Mutating an antibody Fv against a lactococcin 972 family bacteriocin

The target was a lactococcin 972 family bacteriocin from Enterococcus faecium.

Target sequence (residues unprefixed): MEICCWRRDFNCGVNGFKVYANYYHARAKHSATAKNGRGGQVRSVQKAGVRAYATCNATLTGNTGWWNVY

Starting Fv (heavy chain H:, light chain L:, each numbered sequentially): VH: EVQLVESGGGLVQPGGSLRLSCAASGYTDSNYYMNWVRQAPGKGLEWVGDIHHEYGPTNYNQNFKDRFTISRDKSKNTAYLQMNSLRAEDTAVYYCAREATIYINGQYEMYWGQGTLVTVSS VL: DIQMTQSPSSLSASVGDRVTITCRASESVSGRGESFLNWFQQKPGKAPKLLIYSASSLQSGVPSRFSGSGSGTDFTLTISSLQPEDFATYYCHQDFSNEDAFGQGTKVEIK

A model of the two together, with the target as the first chain:
């Protein structure tokens, strides 16, 4: 994982052959995104109170994850 | 391919109750919202509510939350709409619609059933 | 809750015409540069079909003559050259808040 910003309720990393990102927000619509170095991207968008989970296949480099609050 | 089949519609008297079912097939992922949307004859679409199929939280249109309850049974890949204290104005086609919570490479998925008719009449 | 108002309620048009339908939300349905505004097409006796999501993203299998634009509270669906199969009712829909909402619909009829 080349970039994975710390945030309370946000988890991001590489676990075996997968990039993962997950994020929870109690009161707002939110998302978590996982992206690999070859353009593979998964974004999970959830209503308030549901943890968003995203995974995609990892690559050797360029693995990242992030969150949004809307 | 995801397929959704609503069932349980029919004729019911005012004040009665009815439970609608929405059975999903051809898909095993449970990380989606199942929506209930209704349409009275000659009228527009009206969102009733939803349920997160994996985790269970529900959201309701305030107009229905005192009479309608949404639930699901993960083992049957089925969502339910329990309707109580039915009125003539509840006469409509009721649709379920599966809404993905995941965008894969920016792509979004949504699937609709064909609807089931509920008629509330004396 | 967020109220969605479409304009016009109905219109008559000929094959080949450019058609524009507007949708106004009572409060913003956008955040972080993304709009949670969708457009659906419905033909009589059929379930609705998703055309546009996120205000401007074309759903797979939808013809490129359909396009969406707008942000915040004001949104537009455009059909660049109306075809016979496009005579239908169109709905905007927001899923920004926990309570979704549809506009009242716009019926597009043959002139």
């Amino acid at each position: 994982m080349e970039i994975c910003c710390w945030r309370r309720d946000f988890n991001c990393g590489v676990n075996g052959f997968k990039v993962y990102a997950n994020y929870y927000h109690a009161r707002a619509k939110h998302s978590a995104t996982a992206k690999n170095g070859r353009g593979g991207q998964v974004r999970s968008v959830q209503k308030a109170g549901v943890r968003a989970y995203a995974t995609c296949n990892a690559t050797l480099t360029g693995n990242t994850g992030w969150w949004n609050v809307y | 391919e995801v397929q959704l089949v609503e069932s349980g519609g029919g004729l019911v008297q005012p004040g009665g109750s009815l439970r609608l079912s929405c059975a999903a097939s051809g898909y095993t992922d449970s990380n989606y919202y199942m929506n209930w949307v209704r349409q009275a004859p000659g009228k527009g679409l009206e969102w009733v509510g939803d349920i997160h199929h994996e985790y269970g939280p529900t959201n309701y249109n305030q107009n229905f939350k005192d009479r309608f309850t949404i639930s699901r049974d993960k083992s049957k890949n089925t969502a339910y709409l329990q309707m109580n204290s039915l009125r003539a104005e509840d006469t409509a086609v009721y649709y379920c619609a599966r809404e993905a919570t995941i965008y894969i490479n920016g792509q979004y998925e949504m699937y609709w059933g064909q609807g089931t008719l509920v008629t509330v009449s004396s | 809750d967020i109220q969605m108002t479409q304009s016009p309620s109905s219109l008559s048009a000929s094959v080949g015409d450019r058609v524009t339908i507007t949708c106004r939300a009572s409060e913003s349905v956008s955040g972080r540069g993304e709009s949670f505004l969708n457009w659906f097409q419905q033909k009589p006796g059929k379930a609705p079909k998703l055309l546009i999501y996120s205000a401007s993203s074309l759903q797979s299998g939808v013809p490129s003559r359909f396009s969406g634009s707008g942000s915040g509270t004001d949104f537009t669906l455009t059909i660049s050259s109306l075809q016979p199969e496009d005579f239908a009712t169109y709905y905007c829909h927001q899923d920004f808040s926990n309570e979704d909402a549809f506009g009242q619909g716009t019926k597009v009829e043959i002139k």

All structures and binding outcomes here are predictions, with no experimental measurements behind them.

The first mutant, H:N59D with L:F96L, scored far below the starting design, which remained the reference. H:N59 had only grazed K47, while L:F96 had rested against Y70. Losing that aromatic contact may have mattered, but the mutant could not be placed reliably on the target, so the cause was unclear.

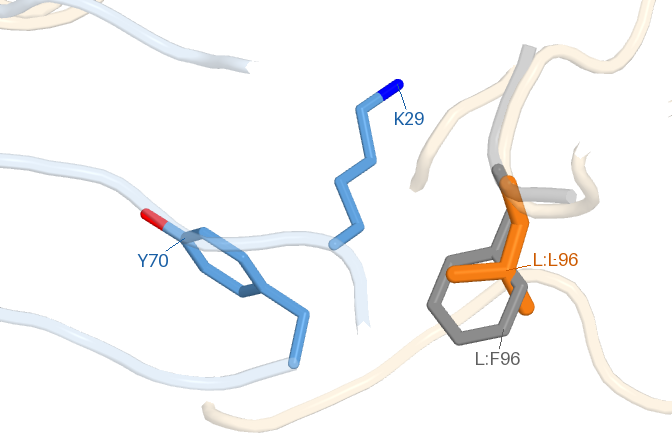
L:F96L overlaid on the reference pose near K29 and Y70, with the old side chain gray, the new one orange and target residues blue. The close-ups each come from a single predicted structure, whose polar contacts are dashed; the text follows the consensus of the predictions, so the two can differ.

Combining H:N59T, L:D95L and L:S97R was expected to hurt badly, and gave no dependable model of the complex. L:D95 had hydrogen-bonded to K29 through its backbone, and the other two positions lay at the edge of K47. Removing an acid and adding an arginine near these lysines plausibly made the charges less compatible.

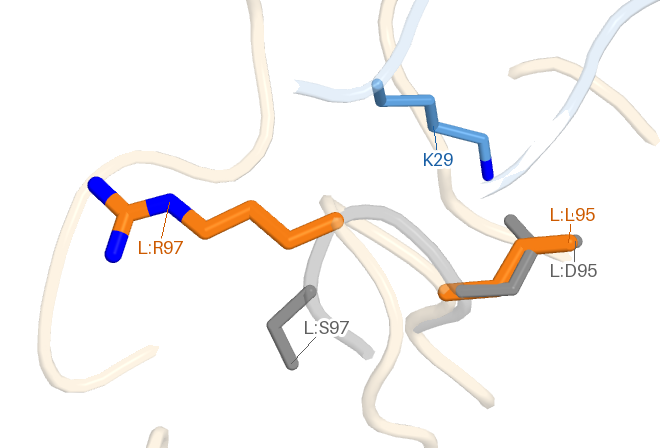
L:D95L and L:S97R overlaid on the reference pose, with K29.

H:I102Q, H:Y103I and L:F96W left predicted affinity about unchanged. The glutamine kept the S44 contact, reached V42 and hydrogen-bonded to the Y53 backbone, while the tryptophan still lay against Y70. H:I103 preserved the backbone pairing with R43 but lost V45, and H:T101 lost its hydrogen bond to Q46. Gains and losses apparently cancelled, and the mutations were not kept.

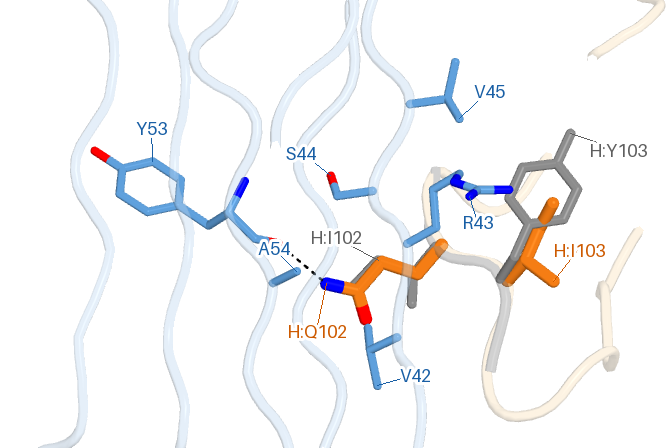
H:I102Q and H:Y103I beside V42, R43, S44, V45 and Y53.

With H:Y33F, L:N98E and L:D100S, predicted affinity decreased sharply. All three original residues had engaged K47, including a salt bridge from L:D100, and H:Y33 had also hydrogen-bonded to Q46. No reliable pose emerged, but losing both the tyrosine hydroxyl and that salt bridge was a plausible cause.

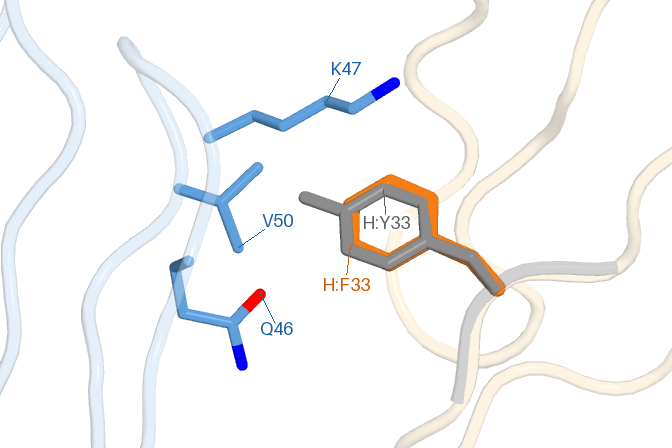
H:Y33F overlaid on the reference pose near Q46, K47 and V50.

H:D50E plus L:R32L scored level with the reference and was set aside. The longer acid kept the K47 salt bridge and lay closer along the lysine. The leucine stayed against Y70, trading a hydrogen bond to the V69 backbone for contact with N68, so the arginine seemed dispensable.

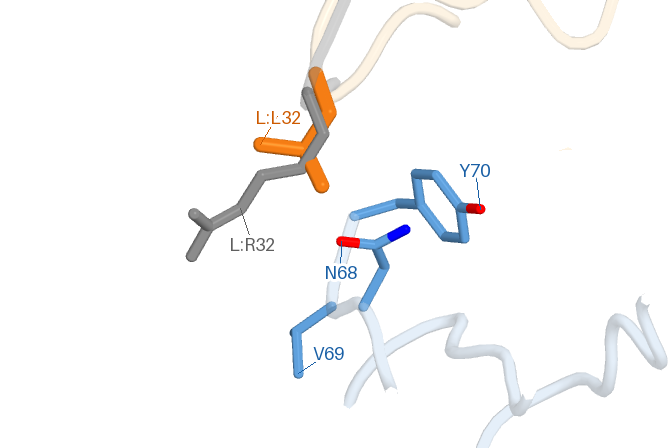
L:R32L beside N68, V69 and Y70.

H:P57T and L:E34D made no appreciable difference to predicted binding. Threonine covered V50 as proline had, and the shorter acid still paired with R43. It also hydrogen-bonded to Y70, and L:F36 reached V45, but these additions brought no net benefit, so the reference stood.

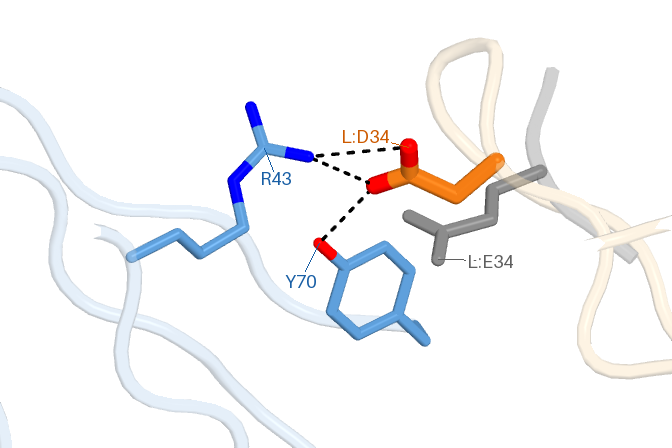
L:E34D with R43 and Y70.

Predicted affinity increased with H:N31D and H:Y33W, and this mutant became the reference. Both positions kept their hydrogen bonds to Q46. The tryptophan gave up the bond to the K47 backbone but spread across K47 and V50, while H:H52 lost its bond to Q46. Broader nonpolar coverage may have helped, as may an extra acid facing a basic target; the two were not tested separately.

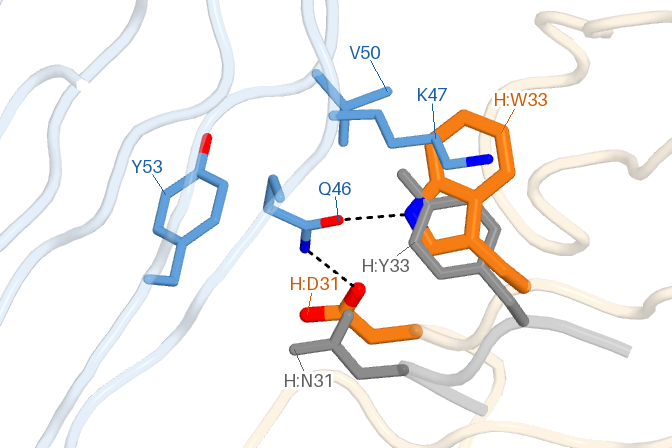
H:Y33W and H:N31D near Q46, K47, V50 and Y53.

L:F36Y with L:N98M was predicted to destabilize the complex. The tyrosine added a V45 contact and a hydrogen bond to Y70, and the methionine touched A48 while retaining the backbone bond to K47. However, L:D95 lost a salt bridge that it made with K29 in the reference, which may have outweighed those gains.

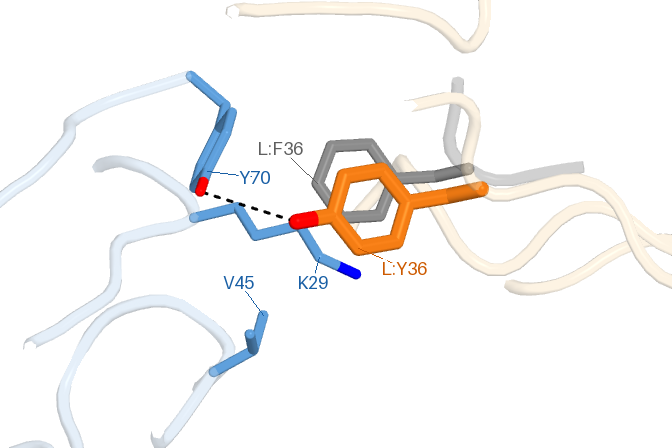
L:F36Y among K29, V45 and Y70.

H:D31E together with L:E34K scored far below the reference, and its pose was uncertain. H:D31 had hydrogen-bonded to Q46, and L:E34 had formed a salt bridge with R43. Putting a lysine opposite that arginine would be expected to turn attraction into repulsion.

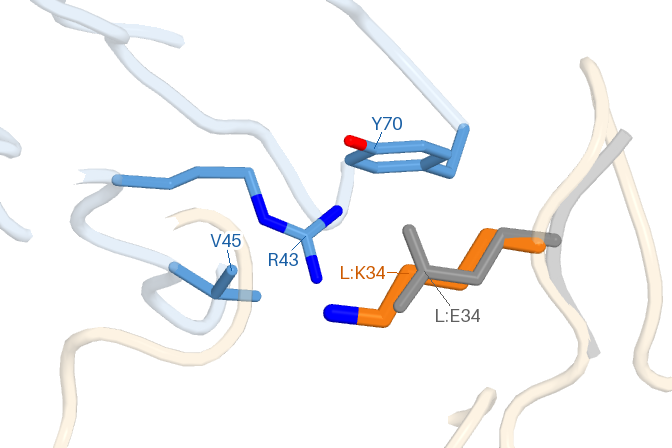
L:E34K overlaid on the reference pose near R43, V45 and Y70.

A large decrease in predicted affinity followed H:D31R, H:I104L and L:E34K, again without a trustworthy pose. H:I104 had only brushed Q41 and V42. The repeated charge reversal opposite R43 was the obvious suspect, although both mutants carrying it had also replaced H:D31.

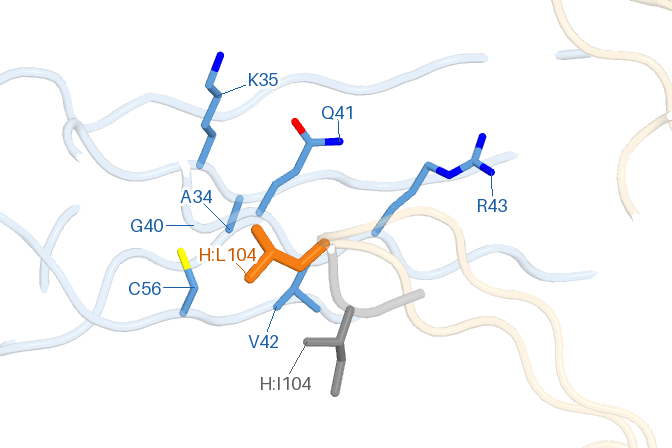
H:I104L overlaid on the reference pose near Q41, V42 and R43.

L:S97W and L:N98E were expected neither to help nor to hurt, and were not retained. Position L:97 remained peripheral to K47, and L:98 bonded to that lysine through its backbone, which needs no particular side chain. This made L:N98E a less likely culprit in the earlier mutant that contained it.

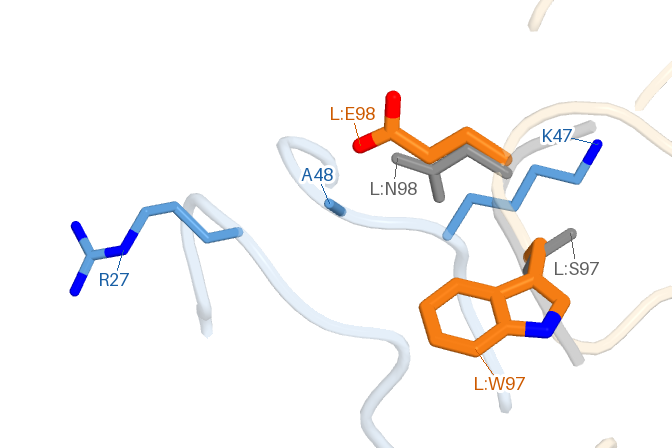
L:N98E and L:S97W near R27, K47 and A48.

The mutant carrying H:D31T and H:T101Y scored below the reference. H:T31 made no lasting target contact. H:Y101 kept the backbone pairing with V45, but leaned on that valine and lost the threonine's hydrogen bond to Q46. Both positions had thus let go of Q46, which, along with loss of the L:D95 salt bridge to K29, probably explained the drop.

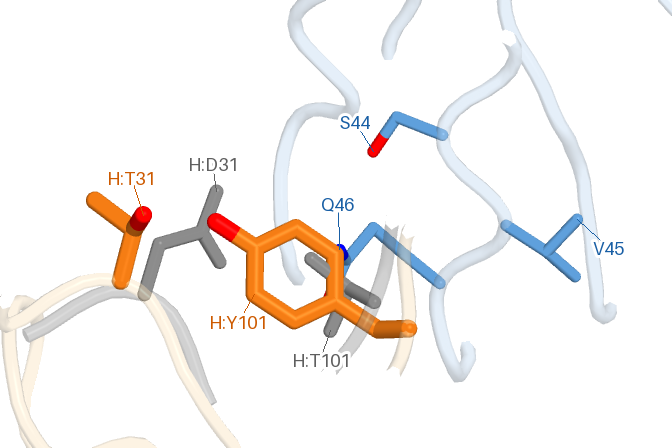
H:T101Y and H:D31T along S44, V45 and Q46.

H:H52F and H:Y103L decreased predicted affinity. The phenylalanine lay against Q46 and V50, but H:Y55 and H:P57 came away from V50, perhaps displaced by it. The leucine held the backbone pairing with R43 and lost V45. Isoleucine had done the same in a neutral mutant, so that loss alone was not a convincing explanation.

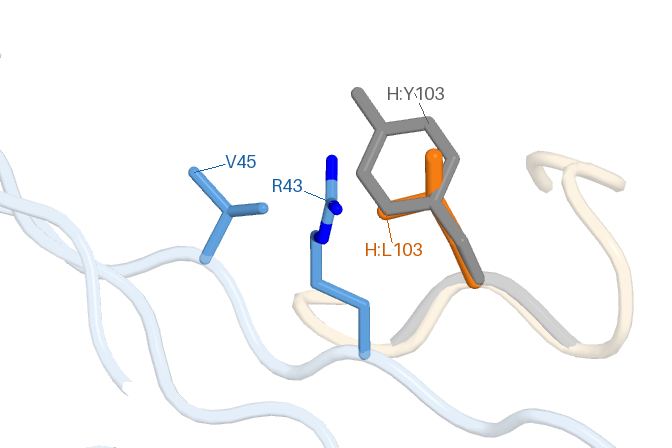
H:Y103L beside R43 and V45.

H:E109D, L:R32N and L:D100E were predicted to stabilize the complex and were carried forward as the new reference. L:N32 stayed against Y70 and added a hydrogen bond to N68. L:E100 kept the K47 salt bridge while making closer contact along the lysine, and H:Y55 reached Y53. Position H:109 had no persistent target contact before or after, so the light-chain mutations were the likelier contributors.

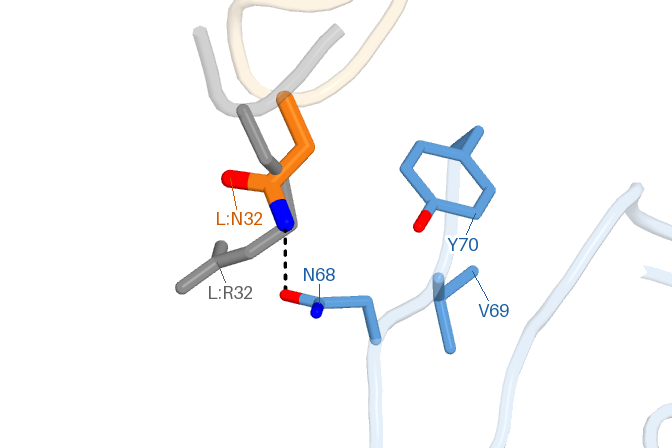
L:R32N with N68, V69 and Y70.

Introducing H:D50Y, L:F36E and L:D95Y lowered predicted affinity steeply. The tyrosines still touched K47 and K29, but could not replace the aspartates' salt bridges. New bridges formed from H:E99 to K47 and from L:E36 to K29, yet the L:F36 contact with Y70 disappeared, as did the H:N105 hydrogen bonds to Q41. Restoring charge pairs from other positions apparently did not compensate.

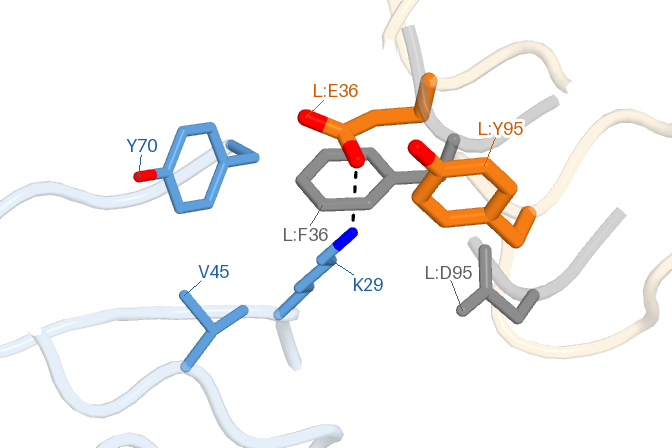
L:F36E and L:D95Y near K29, V45 and Y70.

H:H52N with H:Y103R scored above the reference and replaced it. The arginine kept both the backbone pairing with R43 and the V45 contact, presumably using its long aliphatic stem. The asparagine hardly touched the target, but H:W33 settled against Q46 and H:I102 against V42. Other contacts were lost, including H:Y55 with V50 and the backbone pairing of H:N105 with Q41, so the contacts did not fully explain the gain.

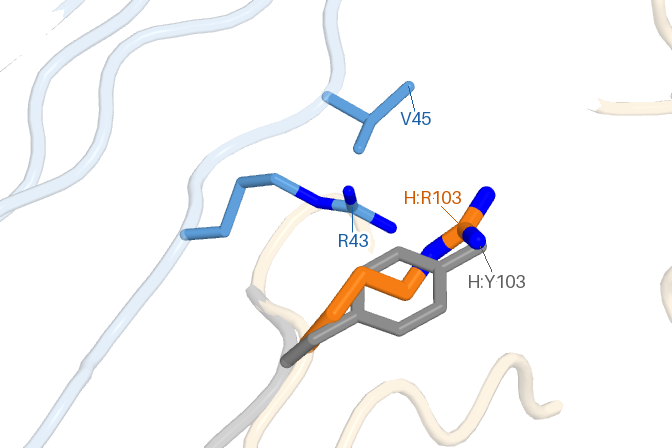
H:Y103R beside R43 and V45.

H:I102W, L:F36Q and L:F96I were expected to hurt binding. Despite its size, the tryptophan only skimmed V42 and S44, where isoleucine had fitted closely. L:Q36 hydrogen-bonded to K29 but lost V45 and Y70, and L:I96 was left just grazing Y70. Taking both aromatic rings away from that tyrosine probably contributed.

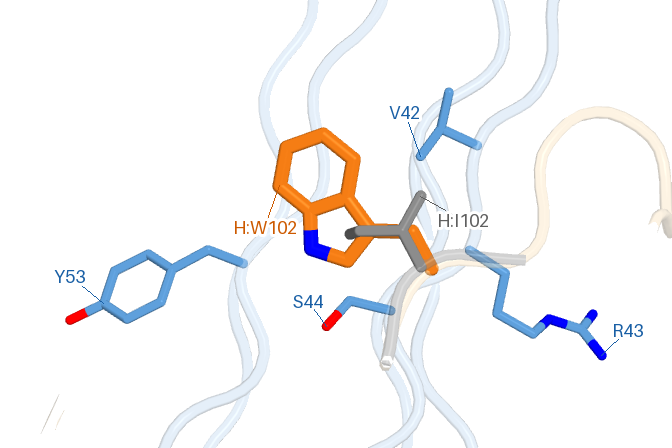
H:I102W near V42, R43, S44 and Y53.

Predicted affinity fell with H:W33Q, H:T101Y and L:D95H. Glutamine lost the tryptophan's hold on Q46, K47 and V50, and histidine replaced the K29 salt bridge with a hydrogen bond. The backbone pairings of H:101 with V45 and H:R103 with R43 also disappeared, suggesting that CDR-H3 had shifted. New hydrogen bonds from H:D31 to S44 and H:N52 to Q46 did not appear to make up for this.

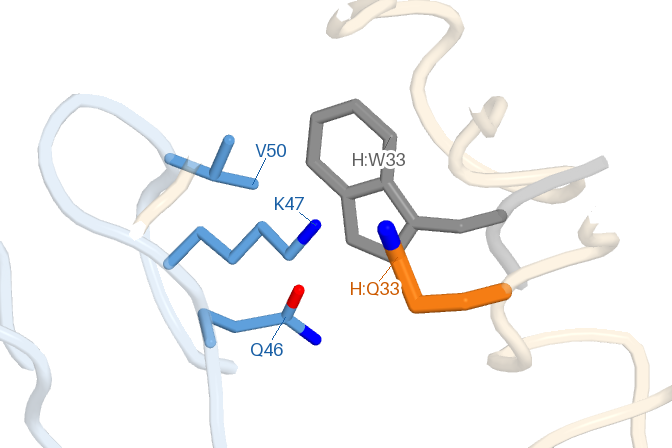
H:W33Q near Q46, K47 and V50.

The best design overall carried H:N31D, H:Y33W, H:H52N, H:Y103R, H:E109D, L:R32N and L:D100E. It scored far above the start, with a confidently modelled interface.

Final Fv: VH: EVQLVESGGGLVQPGGSLRLSCAASGYTDSDYWMNWVRQAPGKGLEWVGDINHEYGPTNYNQNFKDRFTISRDKSKNTAYLQMNSLRAEDTAVYYCAREATIRINGQYDMYWGQGTLVTVSS VL: DIQMTQSPSSLSASVGDRVTITCRASESVSGNGESFLNWFQQKPGKAPKLLIYSASSLQSGVPSRFSGSGSGTDFTLTISSLQPEDFATYYCHQDFSNEEAFGQGTKVEIK

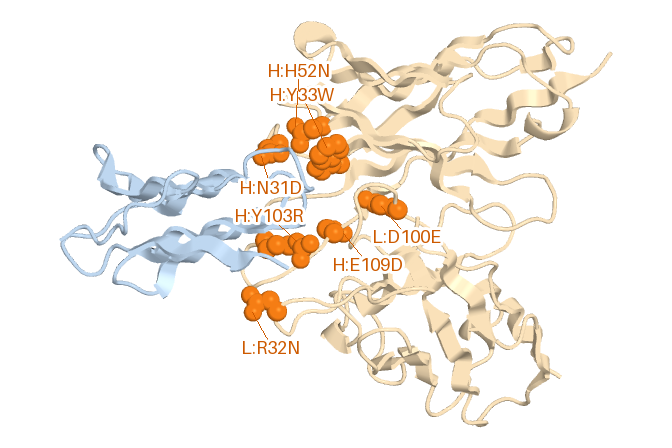
The final complex, with the target pale blue, the binder pale orange and side chains that differ from the start as orange spheres.

Although every mutation was tested in combination, the predictions favored a recognizable pattern. The target's lysines were best met by acids, at H:50 and L:100 for K47 and at L:95 for K29. Q46 suited hydrogen bonding from aspartate at H:31 and tryptophan at H:33, whose ring also covered K47 and V50. CDR-H3 paired its backbone with R43 and V45, favoring a small threonine at H:101, a medium-sized residue at H:102 and arginine at H:103. Y70 was best flanked by aromatics at L:36 and L:96, with asparagine at L:32 reaching N68.

The predictions argued against stripping the acids that faced the lysines, placing lysine at L:34 near R43, removing the aromatics around Y70, shrinking H:33, or putting bulky rings at H:101 and H:102. Extra contacts alone were a poor guide, and the favored mutants added theirs while keeping the lysine salt bridges and the backbone pairing with R43 and V45 intact.